The surface this binder covers on nitrogen regulation protein NR(II), from Enterobacterales, is a largely hydrophobic face of β-strands bordered by loops and short stretches of helix. The binder is a helical miniprotein of 63 residues.

Target sequence: MATGTQPDAGQILNSLINSILLVDDELAVHYANPAAQQLLAQSARKLFGTPLPELLSYFSLNIGLMRESLEAGQGFTDNEVTLVIDGRSHILSLTAQRLPDNFILLEMARWITSAA

Starting binder: SEDERIERAIVAALNILIERYKKAGPDEKEELRPKEELLADWDRENGMITDETYERLMKAISQ

Structure prediction before any mutation:
Amino acid sequence: MATGTQPDAGQILNSLINSILLVDDELAVHYANPAAQQLLAQSARKLFGTPLPELLSYFSLNIGLMRESLEAGQGFTDNEVTLVIDGRSHILSLTAQRLPDNFILLEMARWITSAA
Amino acid sequence: SEDERIERAIVAALNILIERYKKAGPDEKEELRPKEELLADWDRENGMITDETYERLMKAISQ
């Protein structure tokens, strides 16, 4: 949650839900809910087809380990993923699950709010 | 088609969230329900899921 009183009701509701992304095996984004679009500071139009790591200045996710877990038929969780976009740092809990048709469901929940 | 492939993936993702809701205890259900309702509403409003899928999801999380 950001400090101050600036969000309207729609922005408050979006901050209460997890960020949901559908990505392919190259991590290119095919779906992003409103919370994800707000987190990534991008509209869905700009996100679609773009590999997620290309949108970020930093991404601590161990993609290789995630892929190994998914190939083993397991879900993947990292409770302390750091990402930076547009100079803003976020610490998140991330889960990944395999979906049909070679998609991956990424879910990110805000865990720690950065004080700027 | 690519659109149908993406729609199947969205439906599969929503089903995963529904199963999480079904397994949740009462306190977690109260936290999850409004979040999953908003997501289903948004997906329907933007044509990402059909009305039939929306009604099925809403019925599942009303329990």
């Amino acid at each position: 949650m950001a400090t101050g009183t600036q969000p309207d009701a729609g922005q408050i509701l979006n901050s209460l839900i997890n960020s949901i992304l559908l990505v392919d095996d190259e991590l290119a984004v095919h779906y992003a809910n409103p919370a994800a679009q707000q987190l990534l500071a991008q509209s869905a139009r700009k996100l679609f087809g773009t590999p997620l790591p290309e949108l970020l200045s930093y991404f601590s996710l161990n993609i290789g380990l995630m892929r190994e877990s998914l190939e083993a038929g397991q879900g993947f969780t990292d409770n302390e993923v750091t990402l930076v976009i547009d100079g803003r740092s976020h610490i998140l809990s991330l889960t990944a699950q395999r979906l049909p048709d070679n998609f991956i469901l990424l879910e990110m929940a805000r865990w720690i709010t950065s004080a700027a | 088609s690519e659109d149908e492939r993406i729609e199947r993936a969205i439906v599969a993702a929503l089903n995963i969230l529904i199963e999480r809701y079904k397994k949740a205890g009462p306190d977690e259900k109260e936290e999850l329900r409004p979040k999953e309702e908003l997501l289903a509403d948004w997906d329907r409003e933007n044509g990402m899921i059909t009305d039939e899928t929306y009604e099925r999801l809403m019925k599942a999380i009303s329990q």

At the start, the binder's first helix lies across the target's Tyr31, Phe103 and Leu105, with salt bridges to the acidic Asp101 and Glu107. Its second helix covers the target's Leu16 and Ile17 and reaches Asn33 and Pro34. All structures and effects on binding described here are computational judgments of a predicted interface, and none is measured. Edits are always to the binder.

Trial 1 introduces Arg5 to Gly and Lys35 to Arg, which together are predicted to impair binding. Arg5 had hydrogen-bonded to the target's Asp101 backbone and rested against Phe103, while Lys35 lay against the target's Leu16 and Ile17. The variant has no reliable pose. Glycine removes a side chain and tends to loosen helices, but either edit could be responsible.

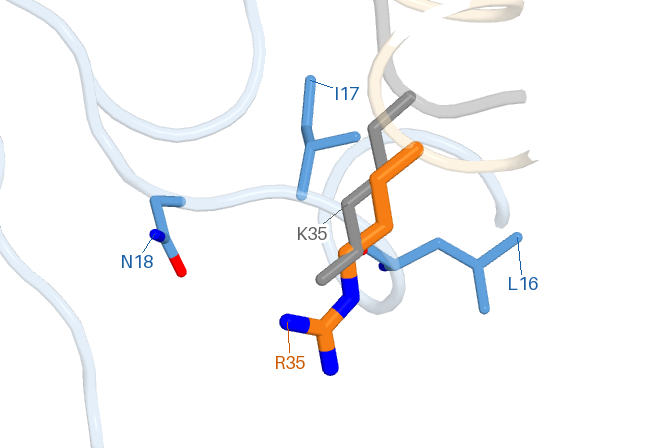
Lys35 to Arg near the target's Leu16, Ile17 and Asn18, with the old side chain gray, the new one orange and target residues blue. These views use one predicted model apiece and draw its polar contacts as dashes; the description keeps to bonds found in a majority of the models.

In trial 2, Pro34 to Glu with Lys35 to Gln is expected to weaken binding. Binder position 34 has no steady contact either way. Gln35 stays against the target's Ile17 and adds a hydrogen bond to the Leu16 backbone, while the binder's Trp42 loses the target's Asn33. Replacing the proline may shift the second helix, although the edits cannot be separated.

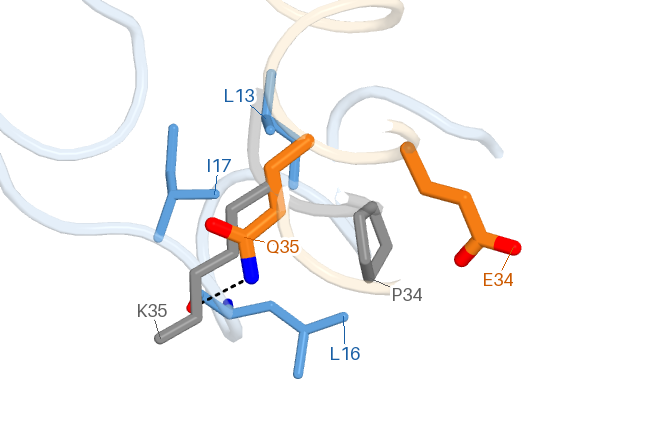
Lys35 to Gln and Pro34 to Glu, with the target's Leu13, Leu16 and Ile17.

Trial 3 compares Arg5 to Lys plus Glu36 to Leu with the starting design, and the computed outcome favors binding. Lys5 still touches the target's Asp101 but gives up the hydrogen bond and the Phe103 contact. Position 36 makes no steady contact, and the binder's Leu39 loses the target's Asn33. These contacts do not explain the gain. Both edits are carried forward.

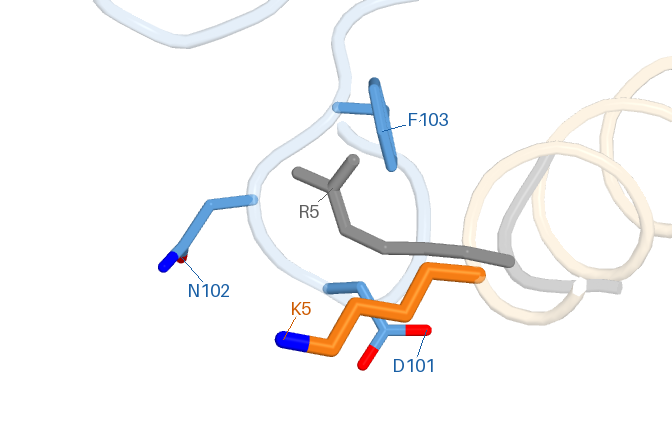
Arg5 to Lys beside the target's Asp101, Asn102 and Phe103.

For trial 4, with Ile10 to Val, Glu28 to Asp and Asp43 to Pro, the computation gives weaker binding. The shorter Val10 leaves the target's Tyr31 and only grazes Leu22. Pro43 touches Tyr31 but cannot keep aspartate's hydrogen bond to it, and proline may strain the helix. A new bond to Tyr31 from the backbone of the binder's Leu39 apparently does not compensate. Position 28 makes no steady contact.

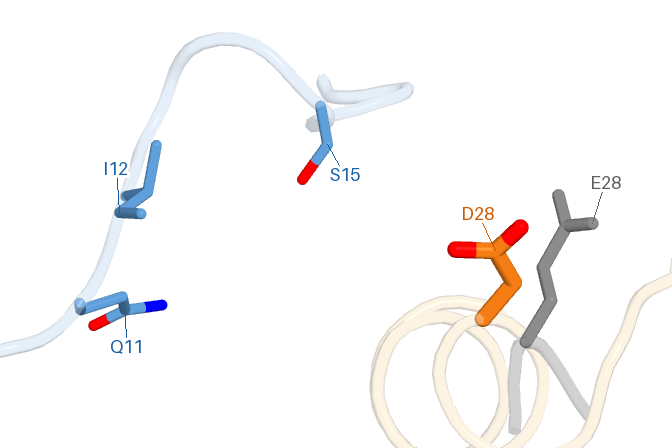
Glu28 to Asp, with the target's Gln11, Ile12 and Ser15.

The trial 5 variant, Arg20 to Gln with Leu32 to Gly, looks in prediction neither better nor worse than the best design so far. Neutral Gln20 loses the salt bridge to the target's Glu107 and merely brushes it and Gln97. Position 32 has no steady contact before or after. The bridge seems to contribute little, and neither edit is kept.

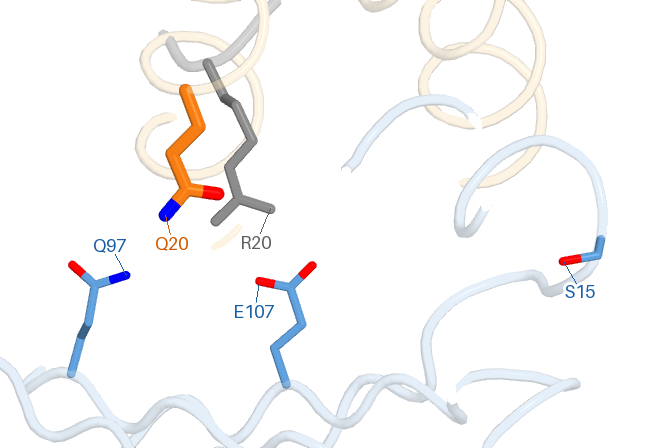
Arg20 to Gln near the target's Ser15, Gln97 and Glu107.

With Lys5 to Arg and Lys35 to Gln, the trial 6 variant is expected to bind on par with the best design so far. Arg5 recovers the hydrogen bond to the target's Asp101 backbone and the contact with Phe103. Gln35 settles against the target's Ile17, which lysine was only skimming. The added contacts bring no net predicted gain, and the edits are dropped.

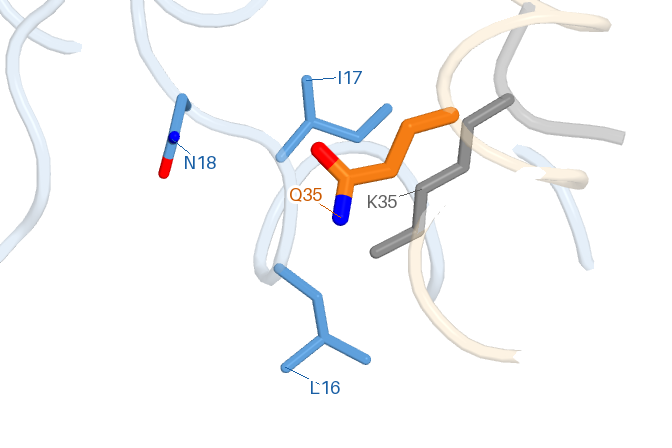
Lys35 to Gln beside the target's Leu16, Ile17 and Asn18.

When trial 7 introduces Arg8 to Gln and Ala9 to Arg, predicted binding falls sharply. Arg8 had formed a salt bridge with the target's Asp101, and Ala9 had fitted against Leu22 and Phe103. No dependable pose remains. A long, charged side chain probably cannot fit where a methyl group met this hydrophobic face, though the lost charge at position 8 may also count.

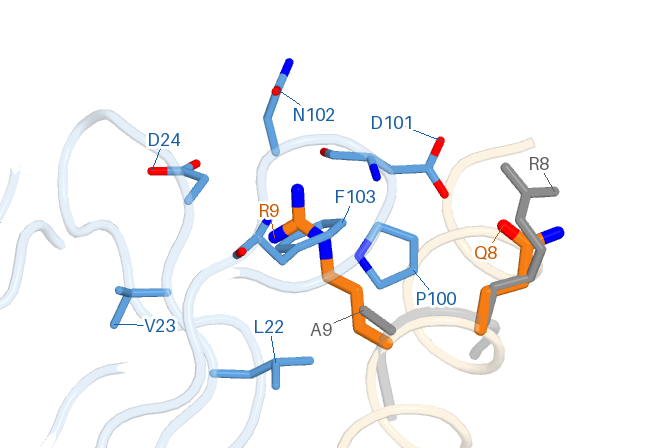
Ala9 to Arg and Arg8 to Gln, laid onto the earlier design's pose, near the target's Leu22, Asp101 and Phe103.

In trial 8, Glu31 to Lys with Thr53 to Ser is predicted to improve binding. The binder's Glu31 had only grazed the target's Leu16, and neither new side chain makes a steady contact. Elsewhere, the binder's Met48 now meets the target's Phe48, a favorable pairing of methionine with an aromatic ring. Any benefit appears indirect. Both edits are carried forward.

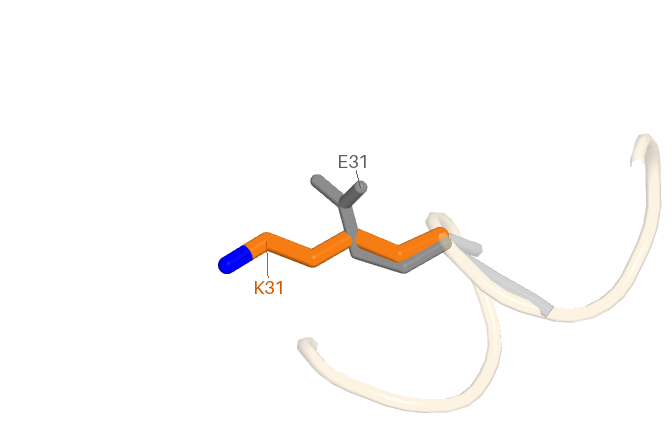
Glu31 to Lys, with the old binder laid onto the new pose and no target residue close enough to draw.

Trial 9 sets Ala9 to Val, Ile10 to Phe and Leu17 to Val against the best design so far, and the computed outcome is strongly negative. The original residues touched the target's Leu22 and Phe103, its Tyr31, and its Ile17, respectively. The variant cannot be placed with confidence. Enlarging neighboring positions 9 and 10 may hold the helix off the strands, while shortening position 17 could remove packing.

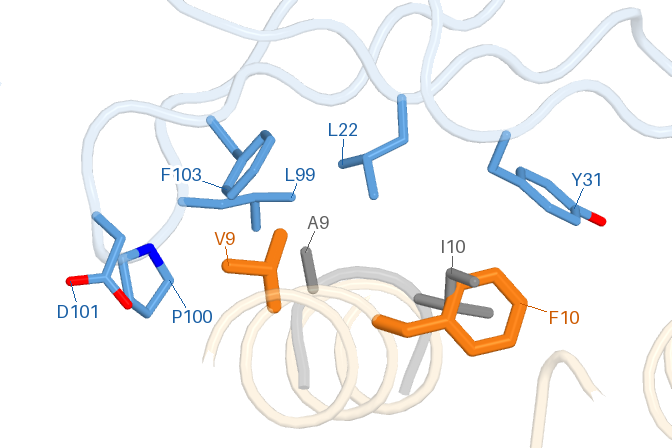
Ala9 to Val and Ile10 to Phe, with the target's Leu22, Tyr31 and Phe103.

Computed for trial 10, Lys5 to Asn with Trp42 to Asp, is much weaker binding. Asn5 preserves the contact with the target's Asp101. Trp42 had spread its broad ring over the target's Tyr31, Asn33 and Pro34, whereas the small, charged Asp42 scarcely reaches Pro34. That lost packing is the likelier cause.

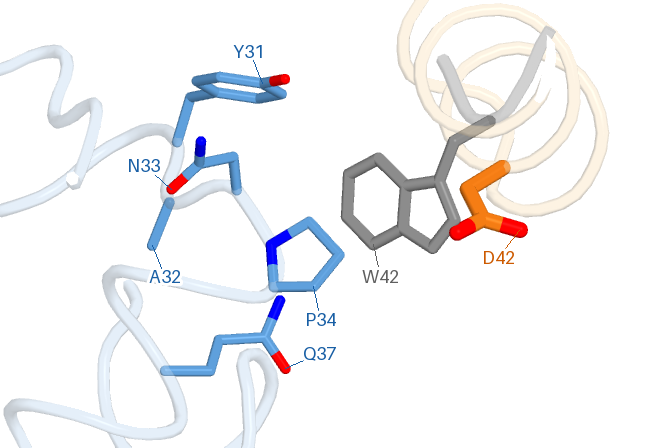
Trp42 to Asp, with the target's Tyr31, Asn33 and Pro34.

The trial 11 variant, Glu2 to Pro with Ile6 to Leu, is modelled as a better binder than the best design so far. Pro2 gives up faint contacts with the target's His30 and Phe103, while Leu6 keeps isoleucine's packing against them. The target's Leu22 now meets the binder's Ile10 instead of Ala9. Leucine suits helices and proline is tolerated at their start, so the helix may sit better. Both edits are carried forward.

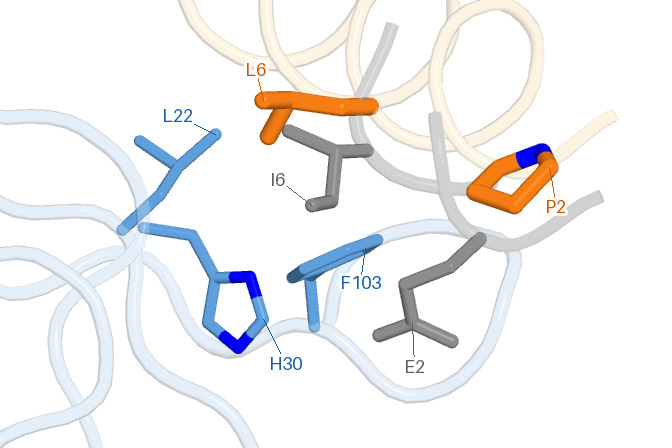
Ile6 to Leu and Glu2 to Pro, with the target's Leu22, His30 and Phe103.

Trial 12 combines Ala13 to Val, Glu28 to Arg and Lys35 to Gln, and the variant is predicted to bind more strongly than the best design so far. Val13 keeps the target's Leu105 and trades Leu99 for Ile20 and Leu22, plausibly filling hydrophobic space. Gln35 stays against the target's Ile17 and hydrogen-bonds to Ser15 and the Leu16 backbone, while Arg28 only skims Leu16.

Along the first helix, the binder's Leu17 gains the target's Ile20, while binder positions 9, 10 and 12 lose Leu99, Leu22 and Pro100, respectively. Gln35 brought no net gain in its earlier combinations, so Val13 may matter more, but no edit is isolated. All three are carried forward.

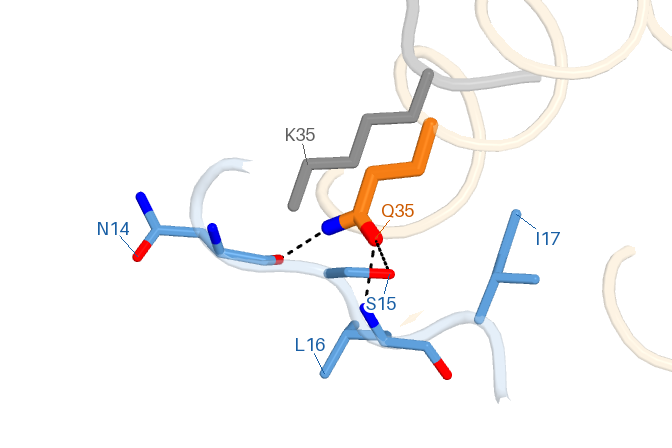
Lys35 to Gln beside the target's Asn14, Ser15, Leu16 and Ile17.

Introduced in trial 13, Arg8 to Tyr and Leu36 to Ile have little predicted effect on binding. Tyr8 exchanges the salt bridge with the target's Asp101 for packing against Pro100. Ile36 loses a marginal contact with the target's Ile17, and the binder's Leu17 and Met48 lose the target's Ile20 and Phe48. The bridge seems replaceable, which points toward Ala9 to Arg as the trouble in trial 7. Neither edit is kept.

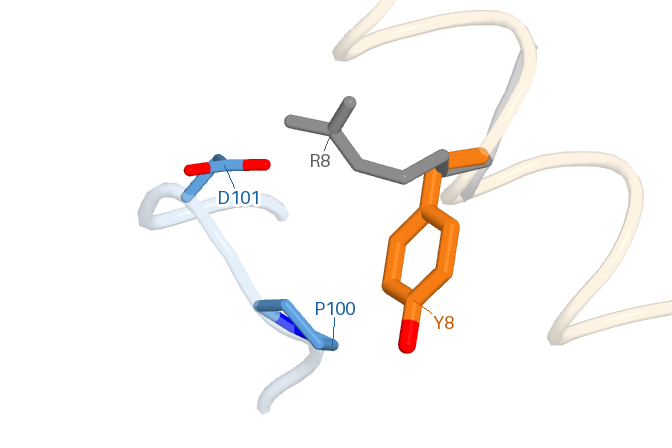
Arg8 to Tyr beside the target's Pro100 and Asp101.

In trial 14, Leu6 to Thr, Ala9 to Ile and Gln35 to Leu are expected to impair binding severely. No trustworthy pose emerges, so the reasons are inferred from the old contacts. Threonine offers less hydrophobic surface to the target's His30 and Phe103, isoleucine may crowd Phe103, and leucine's side chain cannot hydrogen-bond to Ser15 or the Leu16 backbone.

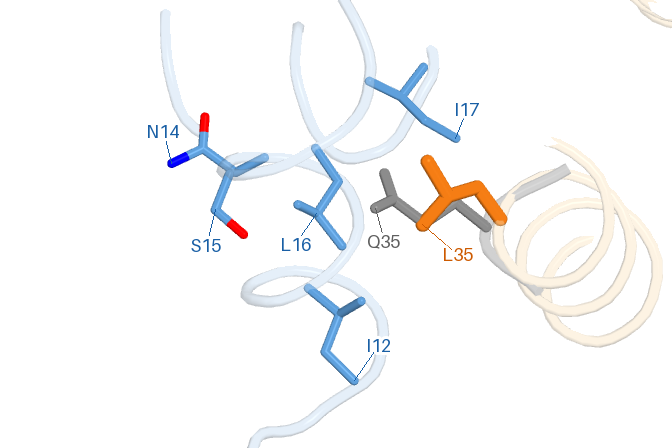
Gln35 to Leu near the target's Ser15, Leu16 and Ile17.

Trial 15 compares Ala9 to Glu plus Ile10 to Met with the best design so far, and the computed outcome is far worse. Ala9 had rested on the target's Phe103 and Ile10 on Tyr31, and the variant's placement is uncertain. Glutamate would put bulk and charge against an aromatic surface near the target's acidic Asp101. Flexible methionine may also fit less well than isoleucine.

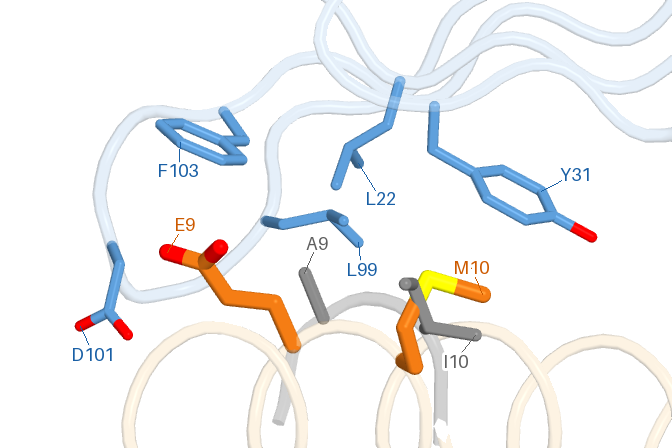
Ala9 to Glu and Ile10 to Met, with the target's Tyr31, Asp101 and Phe103.

For trial 16, with Leu6 to Asn, Arg20 to His and Asp43 to His, the computation gives far weaker binding. Again there is no reliable pose. Polar asparagine seems ill-suited to leucine's place against the target's His30 and Phe103, and His43 may disrupt the hydrogen bond to Tyr31. Losing the salt bridge to the target's Glu107 is a less likely cause, given trial 5.

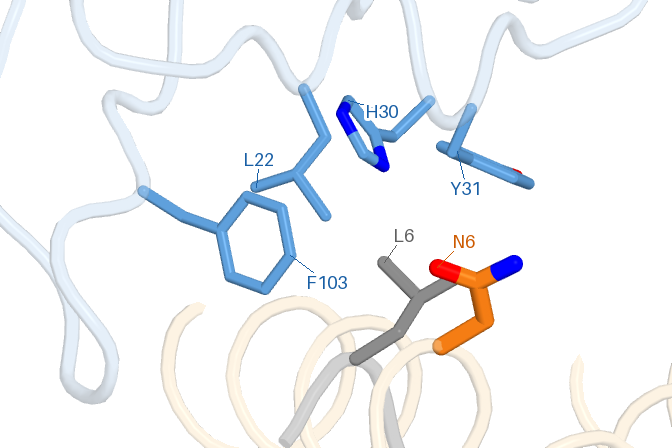
Leu6 to Asn, with the target's Leu22, His30, Tyr31 and Phe103.

The best design overall comes from trial 12 and also carries the edits of trials 3, 8 and 11. It has a confidently modelled interface and is predicted to bind far better than the starting design.

Final binder: SPDEKLERAIVAVLNILIERYKKAGPDRKEKLRPQLELLADWDRENGMITDESYERLMKAISQ

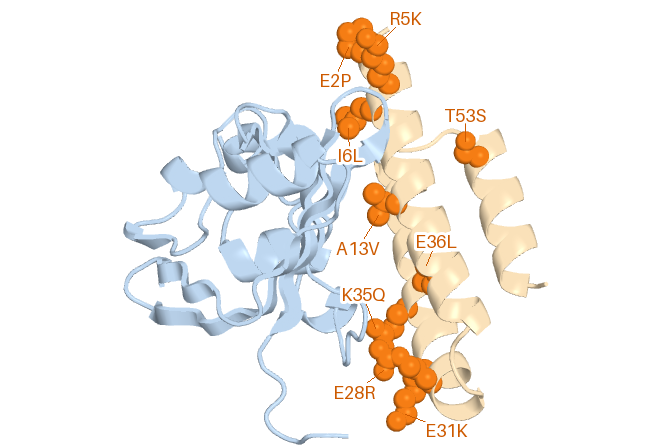
The final complex, with the target pale blue, the binder pale orange and side chains that differ from the start as orange spheres.

The predictions favor a close hydrophobic fit between the binder's first helix and the target's strands, though edits always came in groups and single-position preferences remain inferences. They favor leucine at binder position 6 against the target's His30 and Phe103, alanine at 9 against Phe103, isoleucine at 10 against Tyr31, and valine at 13 among Ile20, Leu22 and Leu105. On the second helix, they favor a broad aromatic at 42 over the target's Asn33 and Pro34, and aspartate at 43 to hydrogen-bond with Tyr31. Glutamine at 35 can bond to the target's loop at Ser15 and Leu16, although its own benefit is unproven.

The salt bridges from binder positions 8 and 20 appear negotiable. The changes to avoid, going by these predictions, are polar residues at 6, a small charged residue at 42, proline or histidine at 43, and above all anything larger than alanine at 9, where every replacement tried belongs to a variant with far weaker computed binding.